Editing a nanobody against ParE

The target was the plasmid stabilization system protein ParE from Prosthecobacter.

Target sequence: MGKKIIIIPEAQVDLEEIAEFYEEQELGLGAEVYEFLETHIDALLITGGLHPIHHRMHRLVVLGRFPYFTVHYRLINDGIVVLMVLDQRRDPLYNLQKLRRII

Starting nanobody, numbered sequentially along the chain: QVQLQESGGGLVQPGGSLRLSCAASGLSIEGQIMSWYRQAPGKERELVATTVANDANAQYADSVKGRFTISRDNAKNTVSLQMNSLKPEDTAVYYCNLLLSRGYKNEEYWGQGTQVTVSS

The two are predicted to dock like this:
């Protein structure tokens, strides 16, 4: 159980941008979405590696209260590296530009 | 103090069903990562099923997919495992697990386990 989760700085920015976007829609919603995503990311300590590969990363399709996010990650020696968090309701060009980070 | 207590194990014939229950105390399971694991004698403990918060996307080991269903009841602070079409290879001690989601911390709690034996 020495597994760990690493969120790279770029993916941390993804989470923050998501929280800001949802906070603008409703006070407190940004915090709720952020905590929701953190819980699903933490579950990768258990389920990491079980999700199909897309664009050379495992892709977790997040379901539940906010069912529009994907978490993109890779396995490392004793853990998970979260590389990207996408909101599938955002502009496709915005999401495509983020996918360039894996080149 | 967080405590997990499994129940519902027993002896059952192949093709039968059992429902395991895990009662949690000391912490609400709402919003937490709950899992069932099992361990057969001489084997490593293996994940059987997991559920995240109240998420509909429960994850299952391939060996139990389609036969087992994890569910939770936040009001009763319990998580359950419905096991159908049981096979001798499902024989194991089944453990309830809680992974506390606290900003990437790796804190876990385990029950003492309940024995499931599938035998003719």
């Amino acid at each position: 159980m020495g597994k760990k989760i690493i969120i790279i700085p770029e993916a941390q920015v993804d989470l923050e941008e998501i929280a800001e976007f949802y906070e603008e829609q409703e006070l407190g919603l940004g915090a709720e979405v952020y905590e929701f995503l953190e819980t699903h990311i933490d579950a990768l300590l258990i389920t990491g590696g079980l999700h199909p590969i897309h664009h050379r990363m495992h892709r977790l399709v997040v379901l539940g209260r906010f069912p529009y996010f994907t978490v993109h990650y890779r396995l490392i020696n004793d853990g998970i590296v979260v590389l990207m968090v996408l909101d599938q309701r955002r502009d496709p060009l915005y999401n495509l530009q983020k996918l360039r980070r894996i080149i | 103090q967080v405590q997990l207590q499994e129940s519902g194990g027993g002896l059952v014939q192949p093709g039968g069903s059992l429902r395991l229950s895990c009662a949690a105390s000391g912490l609400s399971i709402e919003g937490q990562i709950m899992s069932w694991y099992r361990q057969a004698p001489g084997k490593e403990r293996e994940l059987v099923a997991t559920t995240v918060a109240n998420d509909a996307n429960a994850q299952y080991a391939d060996s139990v997919k389609g036969r087992f269903t994890i569910s939770r009841d936040n009001a009763k602070n319990t998580v359950s495992l419905q096991m159908n079409s049981l096979k001798p290879e499902d024989t194991a001690v089944y453990y309830c697990n809680l992974l506390l989601s606290r900003g990437y911390k790796n804190e876990e709690y385990w029950g003492q386990g309940t024995q499931v034996t599938v035998s003719s």

All structures and effects on binding described here were computed predictions, plausible but unmeasured.

1. Relative to the starting design, which served as the first reference, valine in place of Tyr104 in CDR3 was predicted to bind about the same. The tyrosine had rested against the target's Ile5, Ile7 and Ile41, whereas the smaller valine kept no lasting contact. Covering this hydrophobic patch from position 104 apparently added little. The edit was not kept.

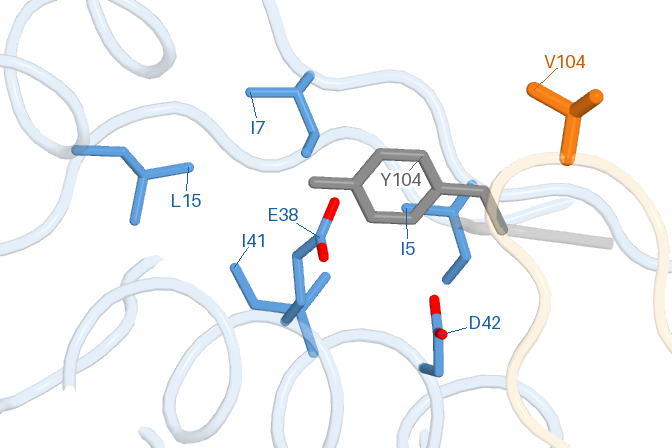
Valine (new side chain, orange) in place of Tyr104 (old side chain, gray), with target residues including Ile5, Ile7 and Ile41 in blue. Each close-up shows one of several predicted models, with close polar atoms joined by dashes; the text counts only contacts that most of the models share.

2. With tyrosine in place of Val52 in CDR2, and tryptophan in place of Leu99 and lysine in place of Tyr104 in CDR3, predicted binding was far weaker than for the reference. Val52 had touched the target's Thr39, His40 and Ala43, Leu99 its Leu45 and Ile46, and Tyr104 its isoleucine patch. The variant could not be placed reliably. Large rings may have crowded the target helix, but no single edit could be blamed, and all were dropped.

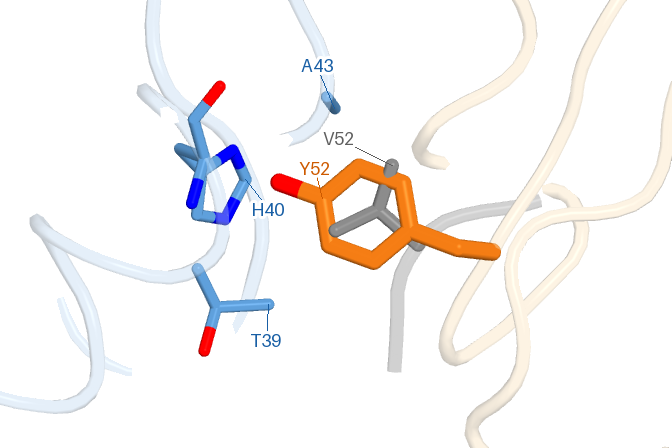
Tyrosine in place of Val52, with the target's Thr39, His40 and Ala43.

3. The computed affinity of the variant with tyrosine in place of Asp55, in CDR2, came out behind that of the reference. The aspartate had held no stable contact with ParE, and the variant's position on the target was uncertain, so the contacts did not explain the loss. Asp55 stayed.

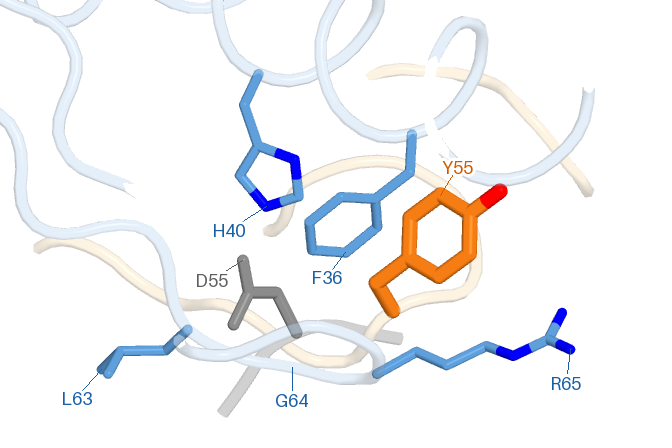
Tyrosine in place of Asp55, with the target's Phe36, His40, Leu63, Gly64 and Arg65.

4. Methionine in place of Ile33, in CDR1, gave what was expected to be a much poorer binder than the reference. Isoleucine had fitted against Thr39, Asp42 and Ala43 on the target helix, and with methionine no dependable binding arrangement emerged. Both side chains are hydrophobic, which suggested that methionine's length or shape was the difficulty. The edit was discarded.

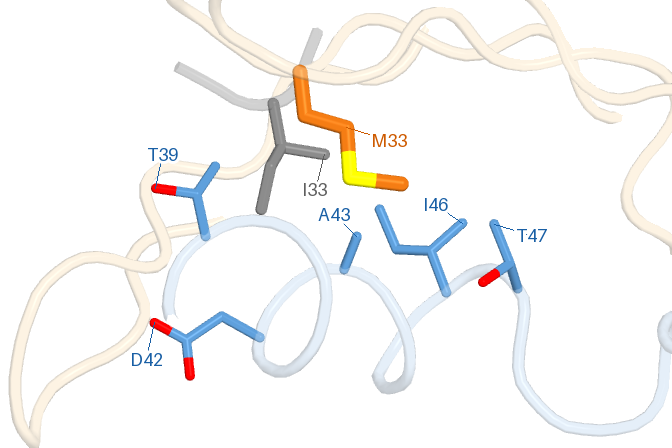
Methionine in place of Ile33, with target residues including Thr39, Asp42 and Ala43.

5. Lysine in place of Leu99, in CDR3, was predicted to make the nanobody bind worse than the reference. Leucine had lain against the target's Leu45 and Ile46, while the lysine variant had no well-defined position. A charged group is costly to bury against nonpolar side chains, a plausible reason for the decline. Leu99 was retained.

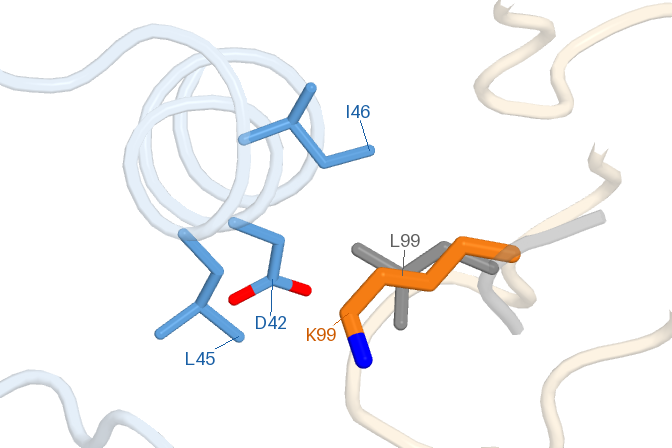
Lysine in place of Leu99, with the target's Asp42, Leu45 and Ile46.

6. Relative to the reference, leucine in place of Asn57 in CDR2 was predicted to bind far worse. Asparagine had touched Leu63 in a target loop, and the variant yielded no trustworthy complex. Although leucine might seem a natural partner for another leucine, the result suggested that the polar amide or its shape mattered here. Asn57 remained.

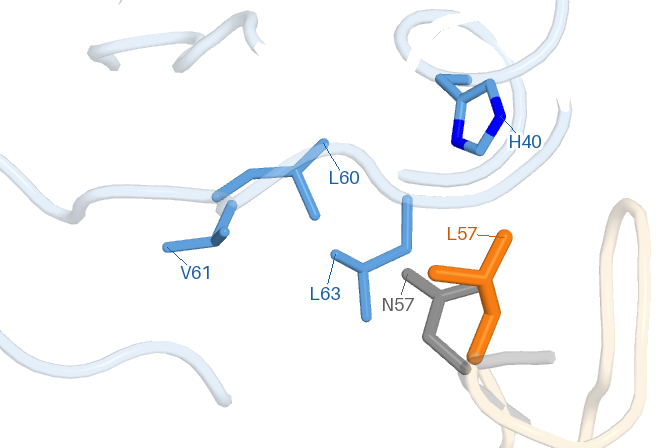
Leucine in place of Asn57, with the target's His40, Leu60, Val61 and Leu63.

7. With leucine in place of Ile33 in CDR1, and arginine in place of Tyr104 and glutamate in place of Asn106 in CDR3, modelled binding was much weaker than for the reference. Ile33 had met the target helix and Tyr104 the isoleucine patch, while Asn106 had only grazed the target's Met1, Lys3 and Leu45. The new contacts could not be established. Altered branching at position 33 was one possible cause, but the edits were not separated, and none was kept.

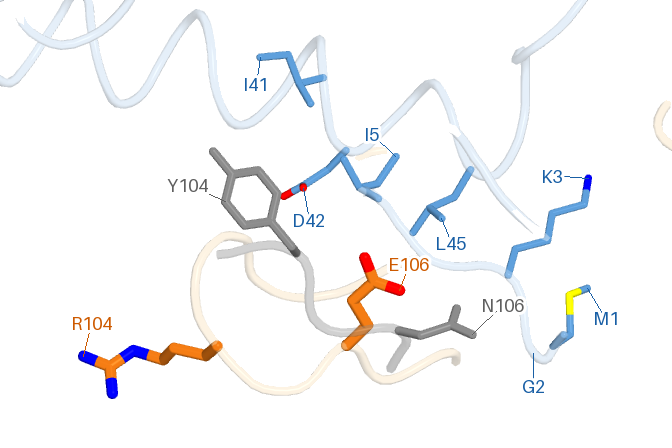
Arginine in place of Tyr104 and glutamate in place of Asn106, overlaid on the earlier design's pose, with target residues including Lys3, Ile5, Ile41 and Leu45.

8. The predicted affinity of the variant with arginine in place of Gly103, in CDR3, came out ahead of the reference. Glycine had scarcely reached the target's Glu38 and Asp42, but arginine lay against Glu35 and formed salt bridges with Glu35 and Glu38. The binder's Arg102 also settled against Asp42, gaining a salt bridge and a backbone hydrogen bond, while its Ser101 lost a hydrogen bond to that residue. Positive charge appeared to suit this acidic stretch of helix. The variant became the reference.

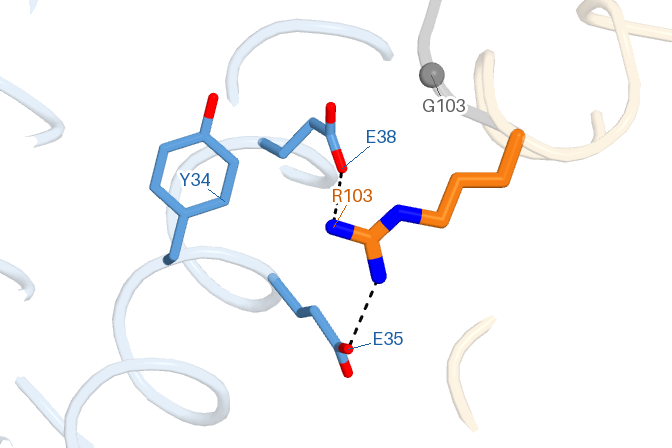
Arginine in place of Gly103, with the target's Tyr34, Glu35 and Glu38.

9. Leucine in place of Arg102, in CDR3, was expected to give a far poorer binder than the new reference. Arginine had formed salt bridges with the target's Glu38 and Asp42, and a backbone hydrogen bond to Asp42. Leucine instead touched the target's Leu45, which the binder's Asn106 ceased to contact. Ser101 regained its hydrogen bond to Asp42, but this apparently could not replace the charge pairing. Arg102 stayed.

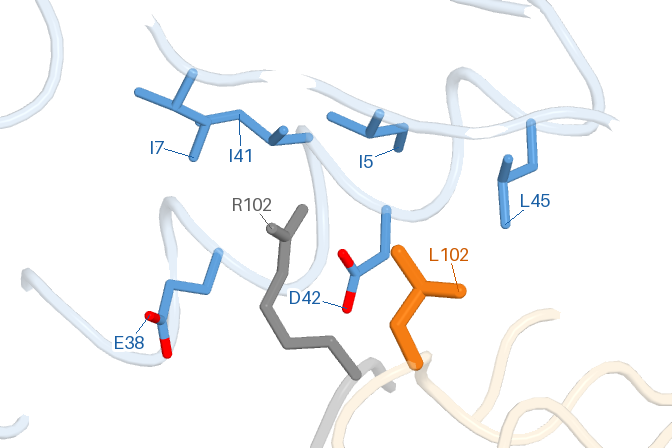
Leucine in place of Arg102, with target residues including Glu38, Asp42 and Leu45.

10. Asparagine in place of Asp55 in CDR2, with aspartate in place of Leu100 and glycine in place of Arg103 in CDR3, made predicted binding far worse than for the reference. Asp55 had touched the target's Gly64, Leu100 had lacked a regular partner, and Arg103 had paired with Glu35 and Glu38. The variant found no convincing placement. Removing a positive charge and adding a negative one in CDR3 may have disfavored the acidic helix, though individual effects were unresolved. All three edits were dropped.

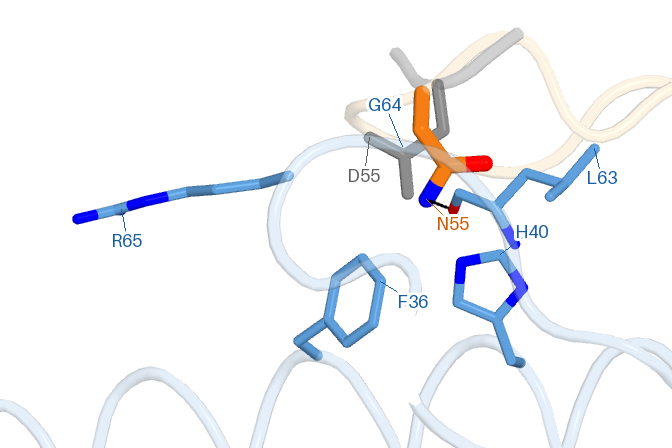
Asparagine in place of Asp55, with target residues including Leu63, Gly64 and Arg65.

11. Relative to the reference, tyrosine in place of Arg103 was predicted to bind worse. The salt bridges to the target's Glu35 and Glu38 disappeared, and the ring made no persistent contact of its own. Together with round 8, this suggested that arginine helped through charge and reach, which bulk alone could not supply. Arg103 was retained.

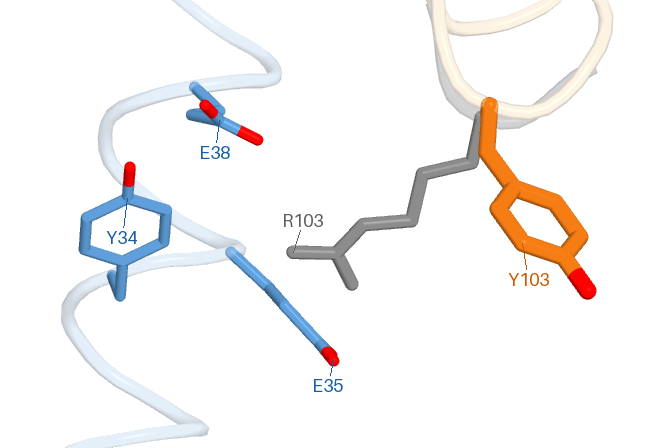
Tyrosine in place of Arg103, with the target's Tyr34, Glu35 and Glu38.

12. With isoleucine in place of Asn97, at the base of CDR3, computed binding was weaker than for the reference. Asparagine had only brushed the target's Ile46, and isoleucine established no firm contact despite being more hydrophobic. So small a change in contacts did not account for the result. The edit was discarded.

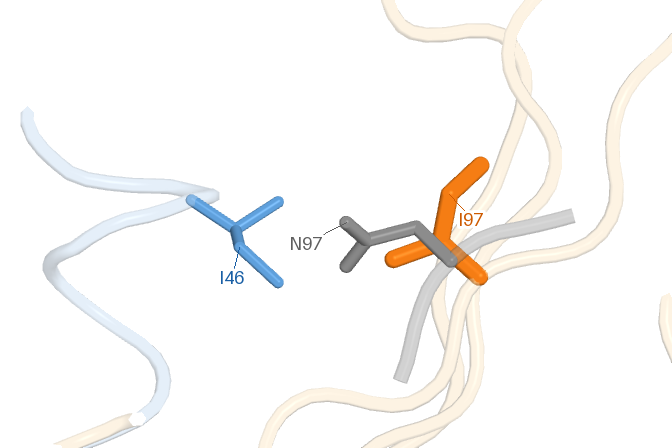
Isoleucine in place of Asn97, with the target's Ile46.

13. The modelled affinity of the variant with isoleucine in place of Arg102 came out far behind the reference. Isoleucine merely skimmed the target's Asp42, losing the backbone hydrogen bond and the salt bridges to Glu38 and Asp42. A new hydrogen bond from the binder's Gln59 to the target's His51 did not compensate. As in round 9, a nonpolar side chain seemed a poor match for these carboxylates, and the reference stood.

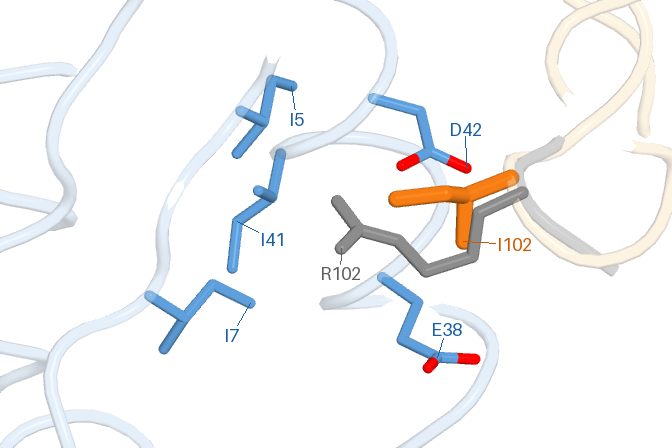
Isoleucine in place of Arg102, with target residues including Glu38, Ile41 and Asp42.

14. Phenylalanine in place of Gly31 in CDR1, with phenylalanine in place of Asn57 and glutamate in place of Gln59 in CDR2, was expected to give a much poorer binder than the reference. Gly31 had lightly touched the target's Thr39, and Gln59 had rested on Thr47 and Leu50. In the reference, Asn57 hydrogen-bonded to the target's His40 and the backbone of Leu63, which a phenyl ring cannot do. That loss may have contributed, but the variant's geometry was uncertain and the edits came together. None was carried forward.

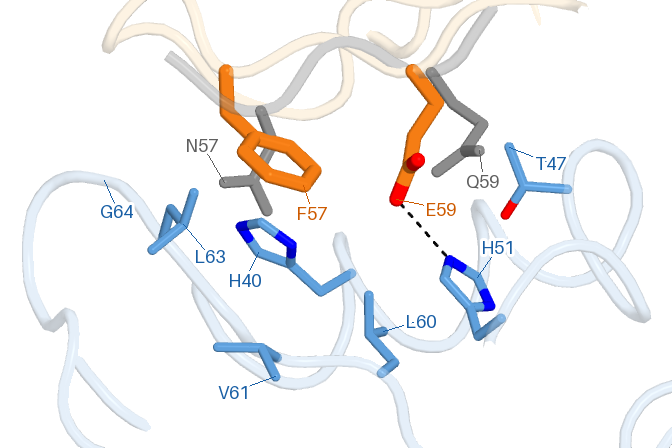
Phenylalanine in place of Asn57 and glutamate in place of Gln59, with target residues including His40, Thr47, His51 and Leu63.

15. Glutamate in place of Asp55 was predicted to make the nanobody bind much as the reference did. Contact with the target's Gly64 lapsed. Nearby, the binder's Ala56 gained contact with Leu63, while its Val52 lost contact with Ala43. Keeping the negative charge may explain why glutamate was tolerated where tyrosine had not been. The reference kept Asp55.

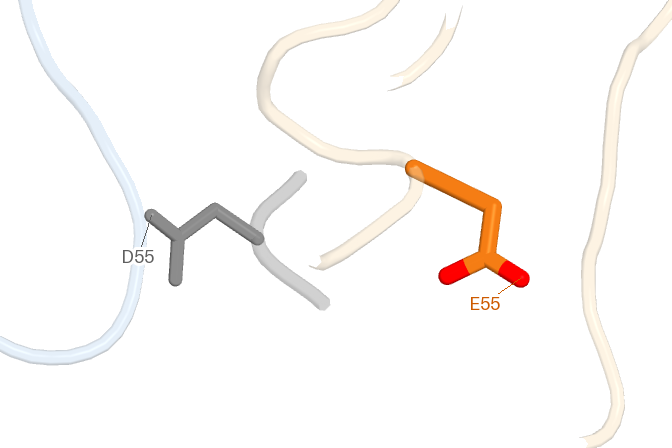
Glutamate in place of Asp55, with the old binder overlaid on the new pose and no target residue near enough to be drawn.

16. Relative to the reference, valine in place of Ile33 was predicted to bind about equally well. Isoleucine had reached the target's Thr39, Asp42 and Ala43, whereas valine kept only Ala43. Set beside methionine in round 4, this suggested that a compact, beta-branched side chain sufficed. The edit was not adopted in this round.

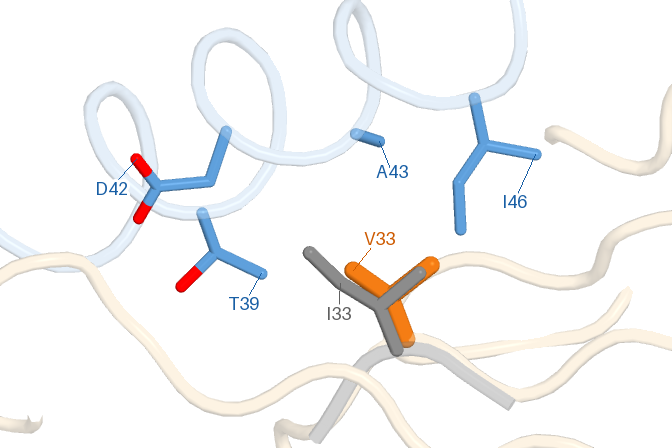
Valine in place of Ile33, with the target's Thr39, Asp42, Ala43 and Ile46.

17. With tyrosine in place of Ala53, in CDR2, predicted binding was stronger than for the reference. Alanine had made no sustained contact, but tyrosine reached Phe36 and Thr39 on the target helix. The ring probably helped by covering additional surface, including an aromatic partner, without displacing existing contacts. This variant, carrying Tyr53 and Arg103, became the reference.

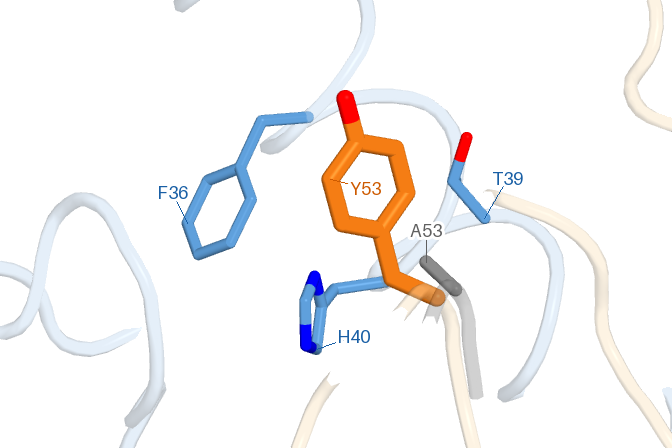
Tyrosine in place of Ala53, with the target's Phe36, Thr39 and His40.

18. For the variant with arginine in place of Gly31 in CDR1, and arginine in place of Ser101 and glutamine in place of Asn106 in CDR3, computed affinity came out behind the reference. Gly31 and Ser101 had hardly touched ParE. Arg31 now paired with the target's Glu35, though close to its like-charged Arg65, and Gln106 preserved contact with Leu45. Arg101 formed salt bridges with Glu38 and Asp42, but the binder's Arg102 lost its packing against both and its backbone hydrogen bond. The adjacent arginines may have competed for the same partners, although no edit was isolated. The reference was unchanged.

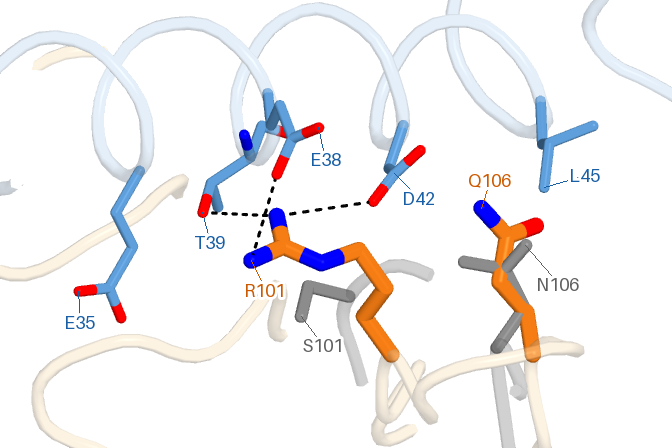
Arginine in place of Ser101 and glutamine in place of Asn106, with target residues including Glu38, Asp42 and Leu45.

19. Arginine in place of Gly31 and valine in place of Ile33 in CDR1, with aspartate in place of Asn54 in CDR2, made predicted binding better than for the reference. Arg31 again exchanged glycine's faint contact with the target's Thr39 for a salt bridge to Glu35, near Arg65, and Val33 kept only Ala43. Asp54, unlike the asparagine, just reached the target's Phe36, Gly64 and Arg65, perhaps easing repulsion between the arginines. The binder's Asn106 gained a hydrogen bond to Asp42, while its Arg102 and Arg103 lost salt bridges to Asp42 and Glu38, respectively. No edit could take sole credit, and all three were kept.

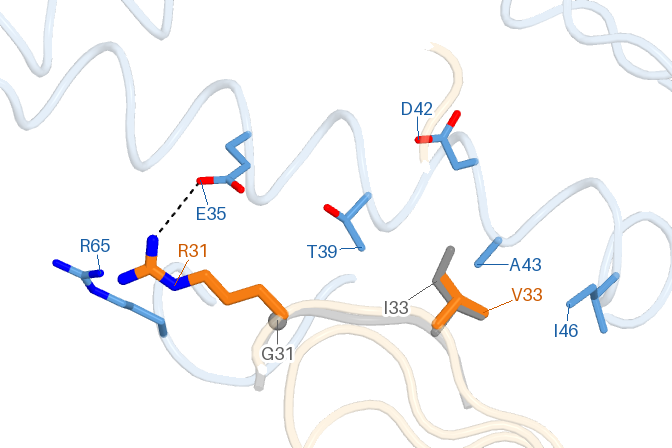
Valine in place of Ile33 and arginine in place of Gly31, with target residues including Glu35, Ala43 and Arg65.

The best design came from round 19 and differed from the start by Arg31, Val33, Tyr53, Asp54 and Arg103. It was predicted to bind far better than the starting nanobody, and its interface was modelled with confidence.

Final sequence: QVQLQESGGGLVQPGGSLRLSCAASGLSIERQVMSWYRQAPGKERELVATTVYDDANAQYADSVKGRFTISRDNAKNTVSLQMNSLKPEDTAVYYCNLLLSRRYKNEEYWGQGTQVTVSS

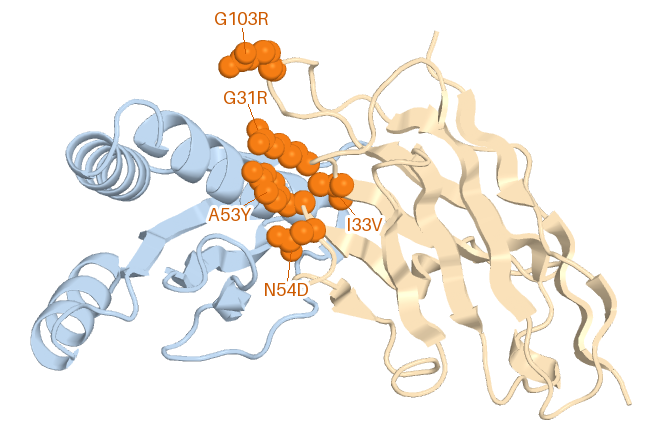
The whole final complex, with the target pale blue, the binder pale orange and the side chains that differ from the start as orange spheres.

The predictions favored a binder that met the target's acidic Glu35, Glu38 and Asp42 with well-placed positive charge. Arginine at binder position 102 was strongly preferred to leucine or isoleucine. Arginine at 103 helped when introduced, although it was not among the main final contacts, and arginine at 31 was favored in combination with Val33 and Asp54.

Beside these charges, the favored design had an aromatic ring at 53 against the target's Phe36 and Thr39, compact hydrophobic residues at 33 and 52 over Ala43, and leucine at 99 against Leu45 and Ile46. Its amides supplied hydrogen bonds: Asn57 to the target's His40 and Leu63 backbone, Gln59 to His51, and Asn106 to Asp42. The binder's Leu47, Thr50, Ala56 and Glu108 added contacts but were never varied.

As single edits, the predictions disfavored methionine at 33, tyrosine at 55 or 103, leucine at 57, isoleucine at 97, lysine at 99 and aliphatic side chains at 102. More tentatively, they argued against a further arginine at 101, where new salt bridges came alongside the loss of established contacts.